# Side-chain variants of a minibinder against CheD

The target is the chemoreceptor glutamine deamidase CheD from Bacillus licheniformis.

Target sequence: MKILEKETSIIRVGIADVKIVRTPDKIRTSGLGSCVGLVLYDLEAKTAGLVHVMLPDSSLSKTPDINVAKYADTAVEATVKMLLEAGCRKYALKAKMAGGAEMFKFKMTNDLMKVGPRNVLAIKKHLSLLNIPIVSEDTGGNSGRTIEFDPQSAELVIRTVKQGVTTI

Starting binder sequence: SELEMYRTLQKMAEVADGVTGVLLLLIAKARKAGDKKAERATLDAFIKHTDGYAKAVDDYEEEQEQ

The two are predicted to dock like this:
């Protein structure tokens, strides 16, 4: 019997990856520097997707064989598609997000080098195009983040060195 | 320790962001110059860097779970 094995699992999402979670499981990703952890969820369905986005635009890919989770422009749409296939309702989807920090300060900077802010803006653009509201966010700054989402409560827990634990 | 883990992840992200920023600048310069060979070589290095960082974090997290 496998029921106990599934009831308290924490699903781990690697960098440039996407996974779906249902209650009672939770979903986590680490290593959010300039990357953004985006959660899309349907609270009534108790179902969510977490995607760990590294880069703002798939034009930074070399090949047509694109890792859709890696780039903001492809990751948002791919996560929505997975949630709809999992039985979520498009109009019920909401977002929470964290990350997009500026971890390294160049003395002479070009805006193109600021990947964190570019990731945040790109994700917000694509969420807006799909009419998905952002309920809460913890973006920018200079702290690395680990995040964990509970689809039952819709709480996003954020851990950093400086600020310890916060919940949004 | 948990704090030591978060400090390590912080440092890994700092290094990765530095390398990412430089490579993005070099890609932009190659594109502006129309230098297709330099652009392709730099994109190759960029993809290798981002994949390597992803693997390093995954490996580190697996070590911490033990």
């Amino acid at each position: 019997m496998k029921i106990l094995e599934k009831e308290t699992s924490i699903i781990r999402v690697g960098i440039a990856d996407v996974k779906i979670v249902r209650t009672p499981d939770k979903i986590r990703t680490s290593g959010l520097g300039s990357c953004v952890g985006l959660v899309l969820y349907d609270l009534e369905a108790k179902t969510a997707g977490l995607v760990h986005v590294m880069l703002p635009d798939s034009s930074l890919s070399k090949t047509p064989d694109i890792n859709v989770a890696k780039y903001a422009d492809t990751a948002v749409e791919a996560t929505v598609k997975m949630l709809l296939e999992a039985g979520c309702r498009k109009y019920a989807l909401k977002a929470k997000m964290a990350g997009g920090a500026e971890m390294f300060k160049f003395k002479m900077t070009n805006d193109l080098m600021k990947v964190g802010p570019r990731n945040v803006l790109a994700i917000k653009k694509h969420l807006s195009l799909l009419n998905i509201p952002i309920v809460s966010e913890d973006t920018g700054g200079n702290s690395g983040r680990t995040i964990e989402f509970d689809p039952q409560s819709a709480e996003l827990v954020i851990r950093t060195v400086k600020q310890g634990v916060t919940t949004i | 320790s948990e704090l030591e883990m978060y400090r390590t992840l912080q440092k890994m992200a700092e290094v990765a962001d530095g390398v990412t920023g430089v490579l993005l600048l070099l890609i932009a310069k190659a594109r502006k110059a129309g230098d297709k060979k330099a652009e392709r070589a730099t994109l190759d290095a960029f993809i290798k860097h981002t994949d390597g960082y992803a693997k390093a974090v995954d490996d580190y997290e697996e070590e911490q779970e033990q």

All structures and effects on binding described here are computed predictions rather than measurements.

## 1. Asp17Leu/Val22Trp

With Asp17Leu/Val22Trp in place, predicted binding falls far below that of the starting design, which remains the reference, the best design so far. In the binder's first helix, Asp17 hydrogen-bonds to target Ser34 and the backbone of target Met103, while Val22 rests against target Phe106. The variant cannot be placed reliably on CheD, so its contacts are unknown. Leucine cannot form hydrogen bonds through its side chain and tryptophan needs much more room than valine, so either edit could be responsible.

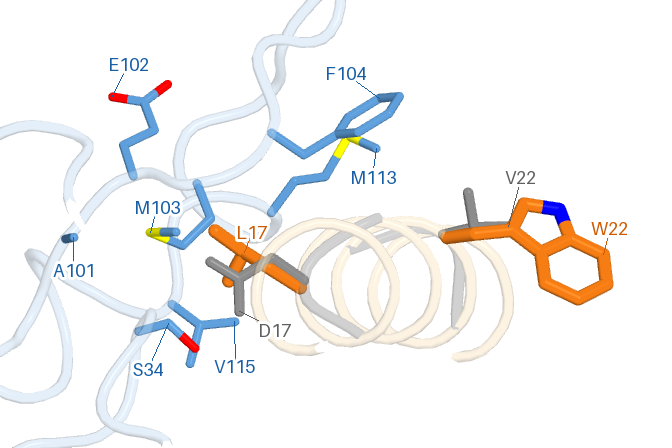
Asp17Leu/Val22Trp laid onto the reference pose, with old side chains in gray, new ones in orange and target residues, including Ser34, Met103 and Met113, in blue. Throughout, dashed lines are the polar contacts of just the one model drawn; the text goes by what most predictions agree on, which may be fewer bonds.

## 2. Phe46Tyr

One would expect the Phe46Tyr variant to bind more weakly than the reference, and the edit is dropped. Phe46, in the binder's second helix, lies against target Leu55 and Leu60. Tyrosine keeps only Leu55, and neighboring binder Ile47 loses touch with target Lys62. The added hydroxyl is probably hard to accommodate beside this nonpolar patch.

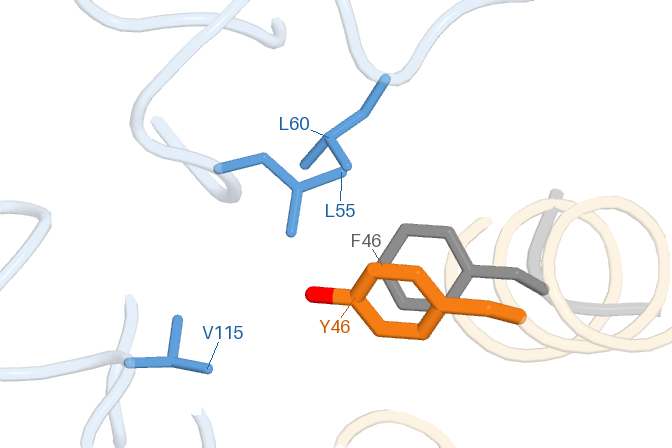
Phe46Tyr with target Leu55, Leu60 and Val115.

## 3. Gln10Asp

Once Gln10Asp is made, the modelled interaction with the target is greatly strengthened. Gln10, in the binder's first helix, touches target Met103 and Ser143 and hydrogen-bonds to the target backbone at Asn142 and Gly144. Aspartate retains only the Met103 contact, but binder Leu3 now reaches target Val161, and binder Glu14 reaches target Phe104. The shorter side chain may let the helix seat better, although the contacts do not fully explain so large a gain. This variant becomes the reference.

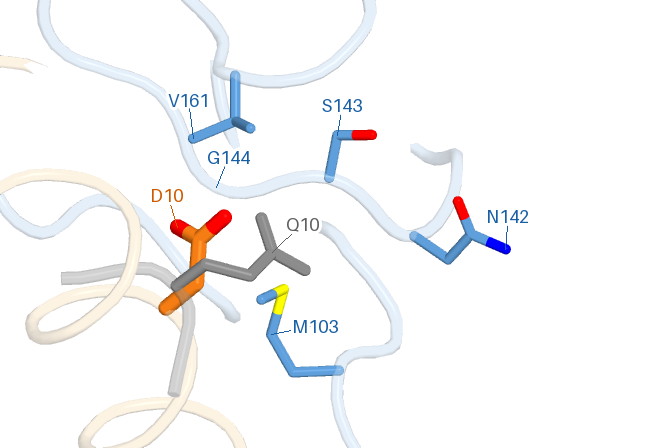
Gln10Asp with target Met103, Asn142, Ser143, Gly144 and Val161.

## 4. Ala13Asp/Gly21Trp

For the binder carrying Ala13Asp/Gly21Trp, association is predicted to be strongly disfavored relative to the reference. Both edits enlarge small residues in the first helix. Binder Ala13 touches target Met103, whereas aspartate also meets target Gly31 and Gly33, hydrogen-bonding to the latter's backbone. Binder Gly21 only grazes target Phe106 and Met113, whereas tryptophan lies against target Phe106, Met108 and Lys114.

Contacts shift elsewhere too: target Leu60 loses binder Leu24 and Phe46 and picks up binder Ile47, which leaves target Lys62. The added bulk may displace the binder, and neither edit is kept.

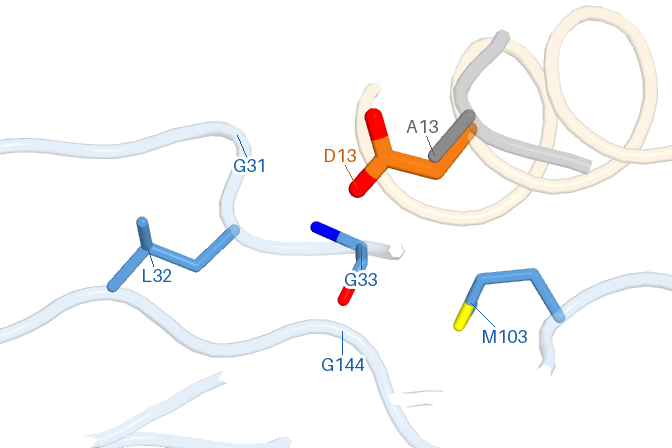
Ala13Asp with target Gly31, Leu32, Gly33 and Met103.

## 5. Glu65Leu

With Glu65Leu in place, computed binding stays about level, and the reference is unchanged. Glu65, in the binder's C-terminal tail, lies along target Arg12 and forms a salt bridge with it. Leucine keeps the contact without the charge. The ion pair appears to add little, as is common near a flexible chain end.

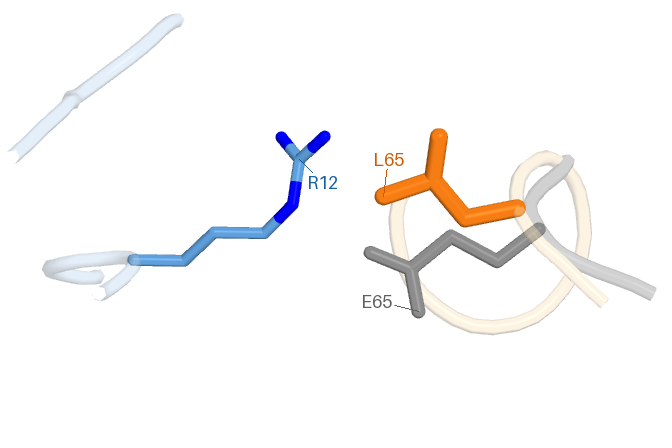
Glu65Leu with target Arg12.

## 6. Asp51Asn

One would expect the Asp51Asn variant to bind about as tightly as the reference. The salt bridge from Asp51, in the binder's second helix, to target Lys70 becomes a neutral hydrogen bond, and binder Arg31 gains a hydrogen bond to the backbone of target Ser59. A polar partner seems sufficient for the lysine. The reference retains aspartate.

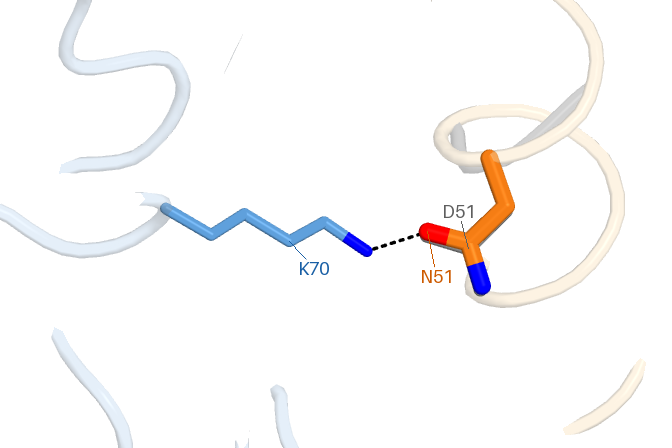
Asp51Asn with target Lys70.

## 7. Leu9Gly/Arg40Lys

Once Leu9Gly/Arg40Lys is made, the predicted interaction is undermined, and the pair is set aside. Leu9, in the binder's first helix, brushes target Ser30 and Gly31, while glycine makes no lasting contact. In the second helix, Arg40Lys leaves a positive charge near target Lys62, so any repulsion is likely to persist.

Despite gains at target Ser59 and Leu60, packing is lost between binder Tyr6 and target Thr146 and between binder Asp44 and target Lys62. Glycine may loosen the first helix, but the two edits cannot be judged separately.

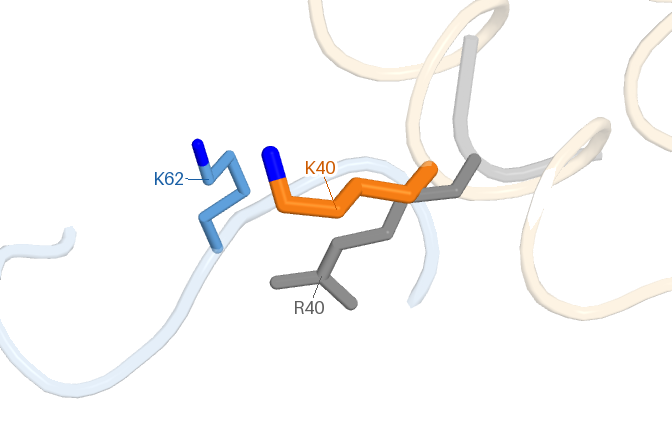
Arg40Lys with target Lys62.

## 8. Asp58Leu

For the binder carrying Asp58Leu, modelled association is disfavored relative to the reference, so aspartate stays. Neither side chain at this second-helix position makes a persistent contact with CheD, and the contacts therefore leave the decline unexplained.

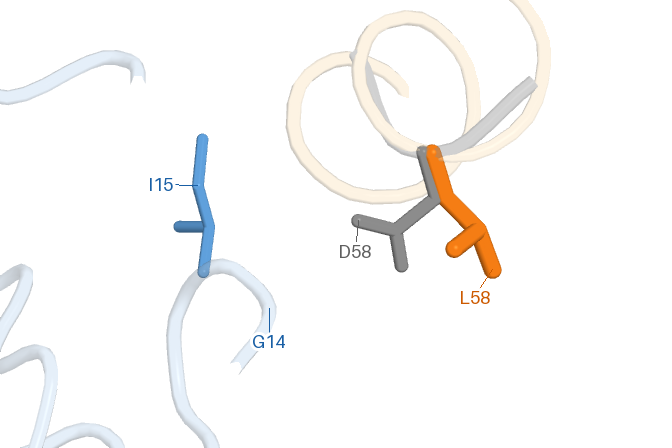
Asp58Leu with target Gly14 and Ile15.

## 9. Thr20Ile

With Thr20Ile in place, predicted binding holds roughly steady. Thr20, in the binder's first helix, only skims target Val115, whereas isoleucine packs against it, now joined by binder Leu24. Binder Leu9 also reaches target Gly31. A nonpolar branched side chain is a reasonable neighbor for valine, but the added contacts bring no clear advantage, and the edit is not carried forward.

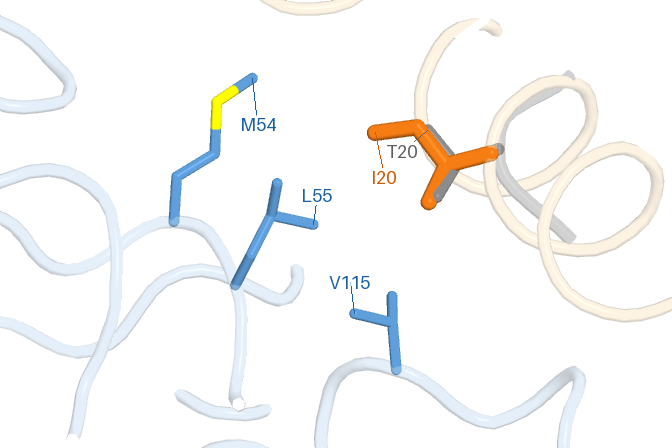
Thr20Ile with target Met54, Leu55 and Val115.

## 10. Glu65Ile

The Glu65Ile variant is expected to bind about as tightly as the reference, which stands. Like leucine, isoleucine in the binder's tail gives up the salt bridge to target Arg12 while still lying against that residue. Neither charge nor branching seems to matter much here.

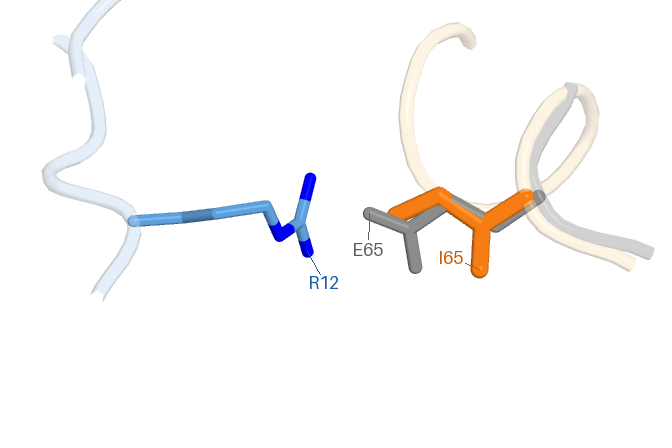
Glu65Ile with target Arg12.

## 11. Gly21Trp/Leu43Tyr

Once Gly21Trp/Leu43Tyr is made, the computed interaction is weakened, and neither edit is retained. Binder Trp21 covers target Phe106, Met108 and Met113, a surface that glycine hardly reaches. In the binder's second helix, Tyr43 touches target Leu60 and Lys62, as Leu43 does.

However, binder Leu24 moves from target Leu60 to Met113, and binder Asp44 loses its packing and salt bridge with target Lys62. Both variants containing Trp21 draw Leu24 off the same target leucine, which suggests crowding by the indole, although that edit is not tested alone.

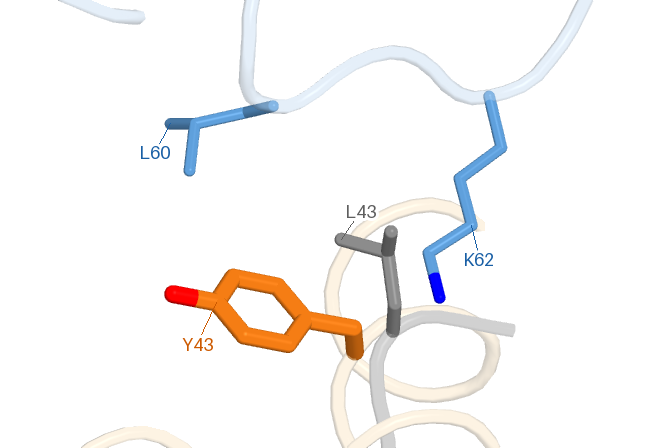
Leu43Tyr with target Leu60 and Lys62.

## 12. Ala13Trp/Asp44Glu

For the binder carrying Ala13Trp/Asp44Glu, predicted association is heavily disfavored, and the reference stands. Where binder Ala13 touches only target Met103, tryptophan also meets target Ile15, Gly31, Leu32, Gly33 and Cys35, with a hydrogen bond to the Gly31 backbone. Binder Glu44 fails to keep the salt bridge that Asp44 makes with target Lys62.

Meanwhile binder Glu14 leaves target Met103, and binder Tyr53 leaves target Met54. The tryptophan's new contacts may reflect a large ring wedged into a small space, though a contribution from Asp44Glu cannot be excluded.

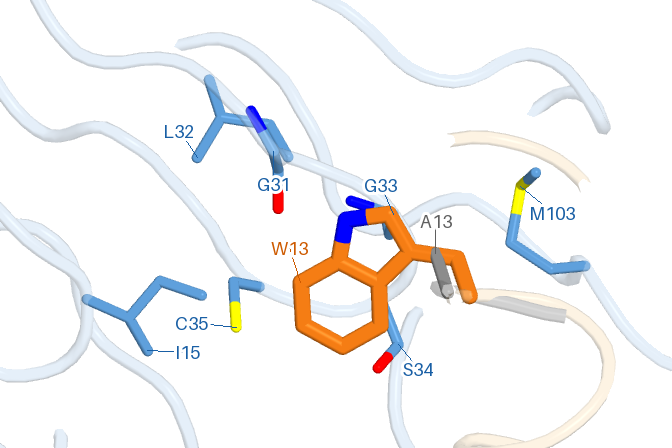
Ala13Trp with target Ile15, Gly31 through Cys35, and Met103.

## 13. Asp44Gln

With Asp44Gln in place, modelled binding stays about level, and the edit is not adopted. Asp44, in the binder's second helix, touches target Lys62 and pairs with its charge, whereas glutamine has no stable partner on CheD. This salt bridge appears dispensable, which makes Ala13Trp the likelier cause of the preceding decline.

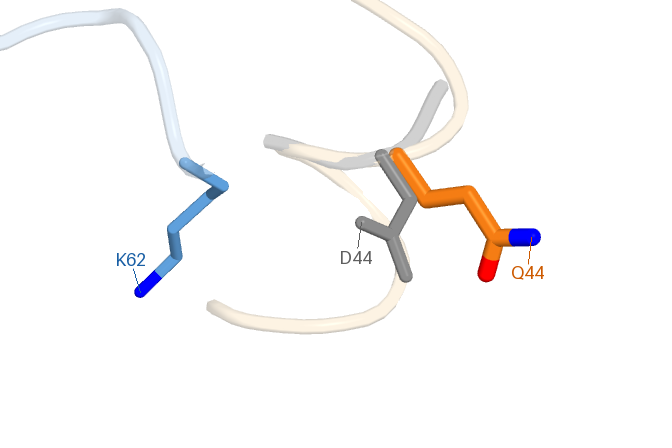
Asp44Gln with target Lys62.

## 14. Gly18Ala

One would expect the Gly18Ala variant to bind much as the reference does. Gly18, in the binder's first helix, has only glancing contact with target Phe104 and Phe106. The new methyl group rests on Phe104, while binder Asp44 loses its packing against target Lys62. There seems to be room for alanine but little benefit, and glycine stays.

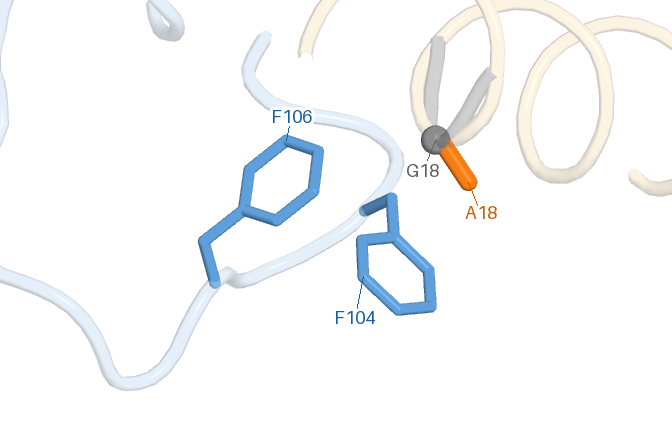
Gly18Ala with target Phe104 and Phe106.

## 15. Asp17Lys/Tyr53Leu

Once Asp17Lys/Tyr53Leu is made, the predicted interaction is severely undermined, and the pair is discarded. In the reference, binder Asp17 hydrogen-bonds to target Ser34 and the Met103 backbone, while Tyr53, in the binder's second helix, lies against target Ile15 and Met54. No dependable bound arrangement emerges for the variant.

Lysine reverses the charge and cannot accept hydrogen bonds as a carboxylate does. Both variants that remove the acid at binder position 17 lose a defined pose, suggesting that it is an anchor, though each carries a second edit.

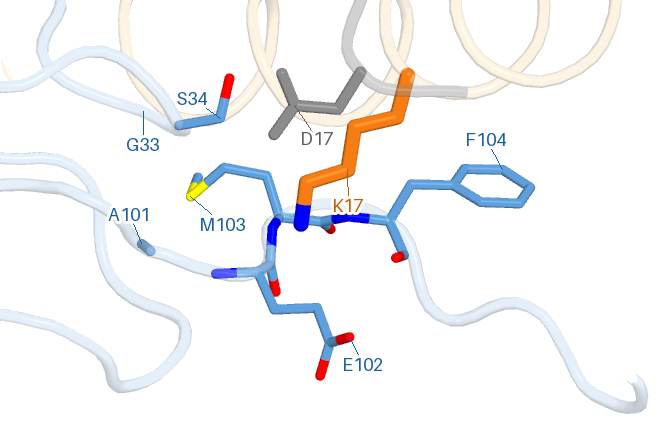
Asp17Lys laid onto the reference pose, with target Gly33, Ser34 and Ala101 through Phe104.

## 16. Tyr53Arg

For the binder carrying Tyr53Arg, computed association is on par with the reference, which keeps tyrosine. Arginine preserves the contacts with target Ile15 and Met54 and adds a hydrogen bond to the backbone of target Gly31. Among other shifts, binder Leu24 and Leu25 reach target Val115 and Asn110, respectively. The long arginine side chain can apparently supply the packing surface of the aromatic ring.

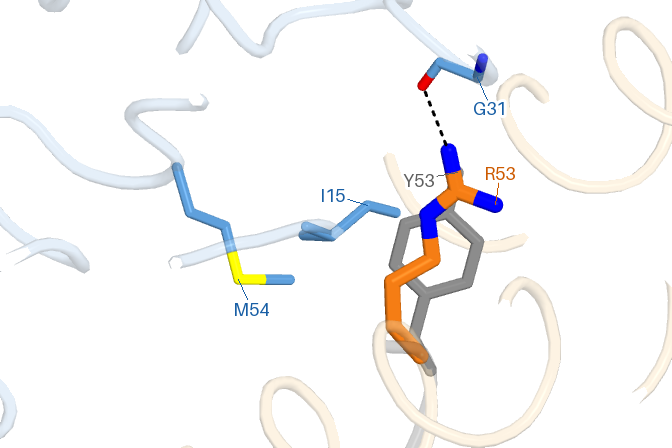
Tyr53Arg with target Ile15, Gly31 and Met54.

## 17. Asp17Glu/Ile47Asp

With Asp17Glu/Ile47Asp in place, predicted binding rises. Binder Glu17 gives up aspartate's hydrogen bond to target Ser34, but lies along target Glu102, Met103 and Phe104 and bonds to the backbone of Phe104 as well as Met103. In the binder's second helix, Ile47 touches target Ser61 and Lys62, whereas Asp47 touches Lys62 and hydrogen-bonds to its backbone. Binder Leu9, Leu24 and Ile27 gain contacts with target Gly31, Val115 and Leu60, respectively.

The longer acid may reach the target loop more easily, and a negative charge plausibly suits the surroundings of a lysine. Neither edit can be credited alone, and both enter the new reference.

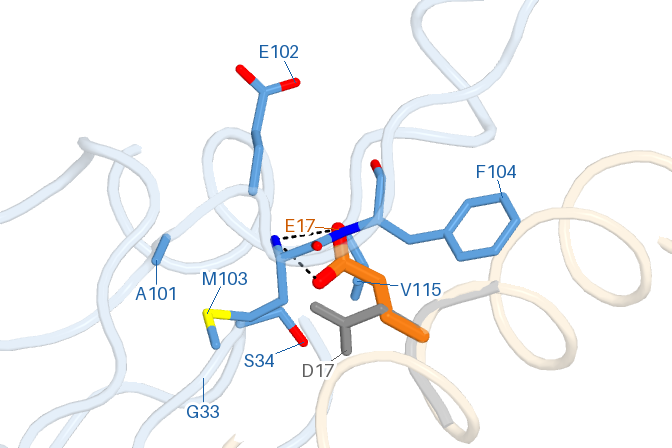
Asp17Glu with target Ser34, Glu102, Met103 and Phe104.

## 18. Thr20Val/Phe46Leu

One would expect the Thr20Val/Phe46Leu variant to bind about as tightly as the new reference, and the pair is not taken up. Binder Val20 touches target Val115, as the similarly shaped threonine does. Binder Leu46 keeps phenylalanine's contact with target Leu55 but not Leu60, and binder Leu9 leaves target Gly31.

Phe46Tyr also loses target Leu60, yet lowers predicted binding. The contrast points toward the hydroxyl as tyrosine's liability, although the two variants differ at other positions.

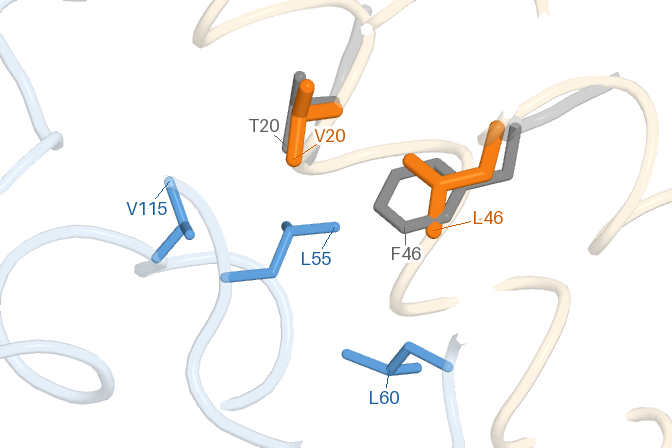
Thr20Val/Phe46Leu with target Leu55, Leu60 and Val115.

## 19. Glu65Leu

Once Glu65Leu is made in the current reference, the modelled interaction is essentially preserved. Leucine again rests against target Arg12 without glutamate's salt bridge, supporting the view that this charge pair contributes little. The reference keeps glutamate.

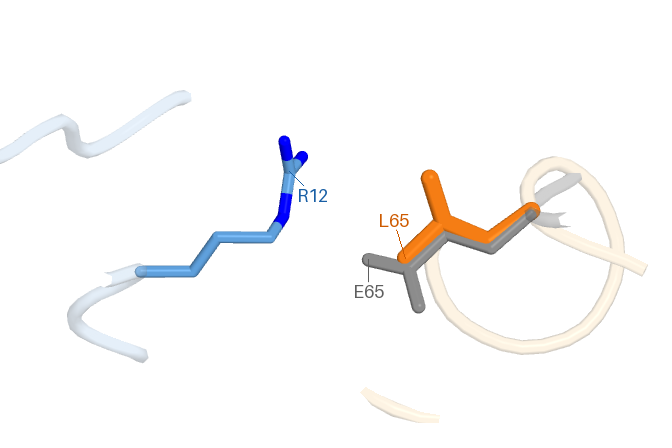
Glu65Leu beside target Arg12.

## The resulting design

The best design overall is variant 17, which carries Gln10Asp/Asp17Glu/Ile47Asp. Its interface is modelled with confidence, and its predicted binding is far better than that of the starting design.

Final binder sequence: SELEMYRTLDKMAEVAEGVTGVLLLLIAKARKAGDKKAERATLDAFDKHTDGYAKAVDDYEEEQEQ

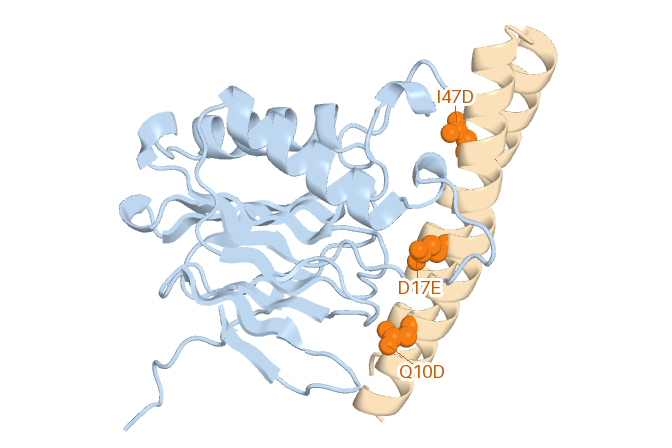
The final complex, with the target in pale blue, the binder in pale orange and the side chains changed by Gln10Asp/Asp17Glu/Ile47Asp as orange spheres.

## What the predictions favor against CheD

The predictions favor a first helix that presents acidic side chains to the target loop around Met103 and Phe104. Aspartate at binder position 10 gives the only gain traced to a single edit. Binder position 17 appears to need a carboxylate that can reach the loop's backbone, and glutamate there is favored together with aspartate at binder position 47, beside target Lys62.

Packing carries much of the remaining interface. Binder Leu24, Ile27, Leu43 and Phe46 gather around target Leu60, and binder Tyr53, Ala54 and Val57 cover target Ile15. These patches suit largely nonpolar surfaces, with some latitude: the binder tolerates arginine at 53, isoleucine at 20, and leucine at 46 alongside valine at 20. The salt bridges from binder positions 44, 51 and 65 can each be given up at little predicted cost.

The predictions disfavor tyrosine at binder position 46 and, for unclear reasons, leucine at 58. On the less direct evidence of paired edits, they also argue against removing the acid at 17, placing glycine at 9, or replacing the binder's small Ala13 and Gly21 with larger residues, even where the added bulk makes new contacts.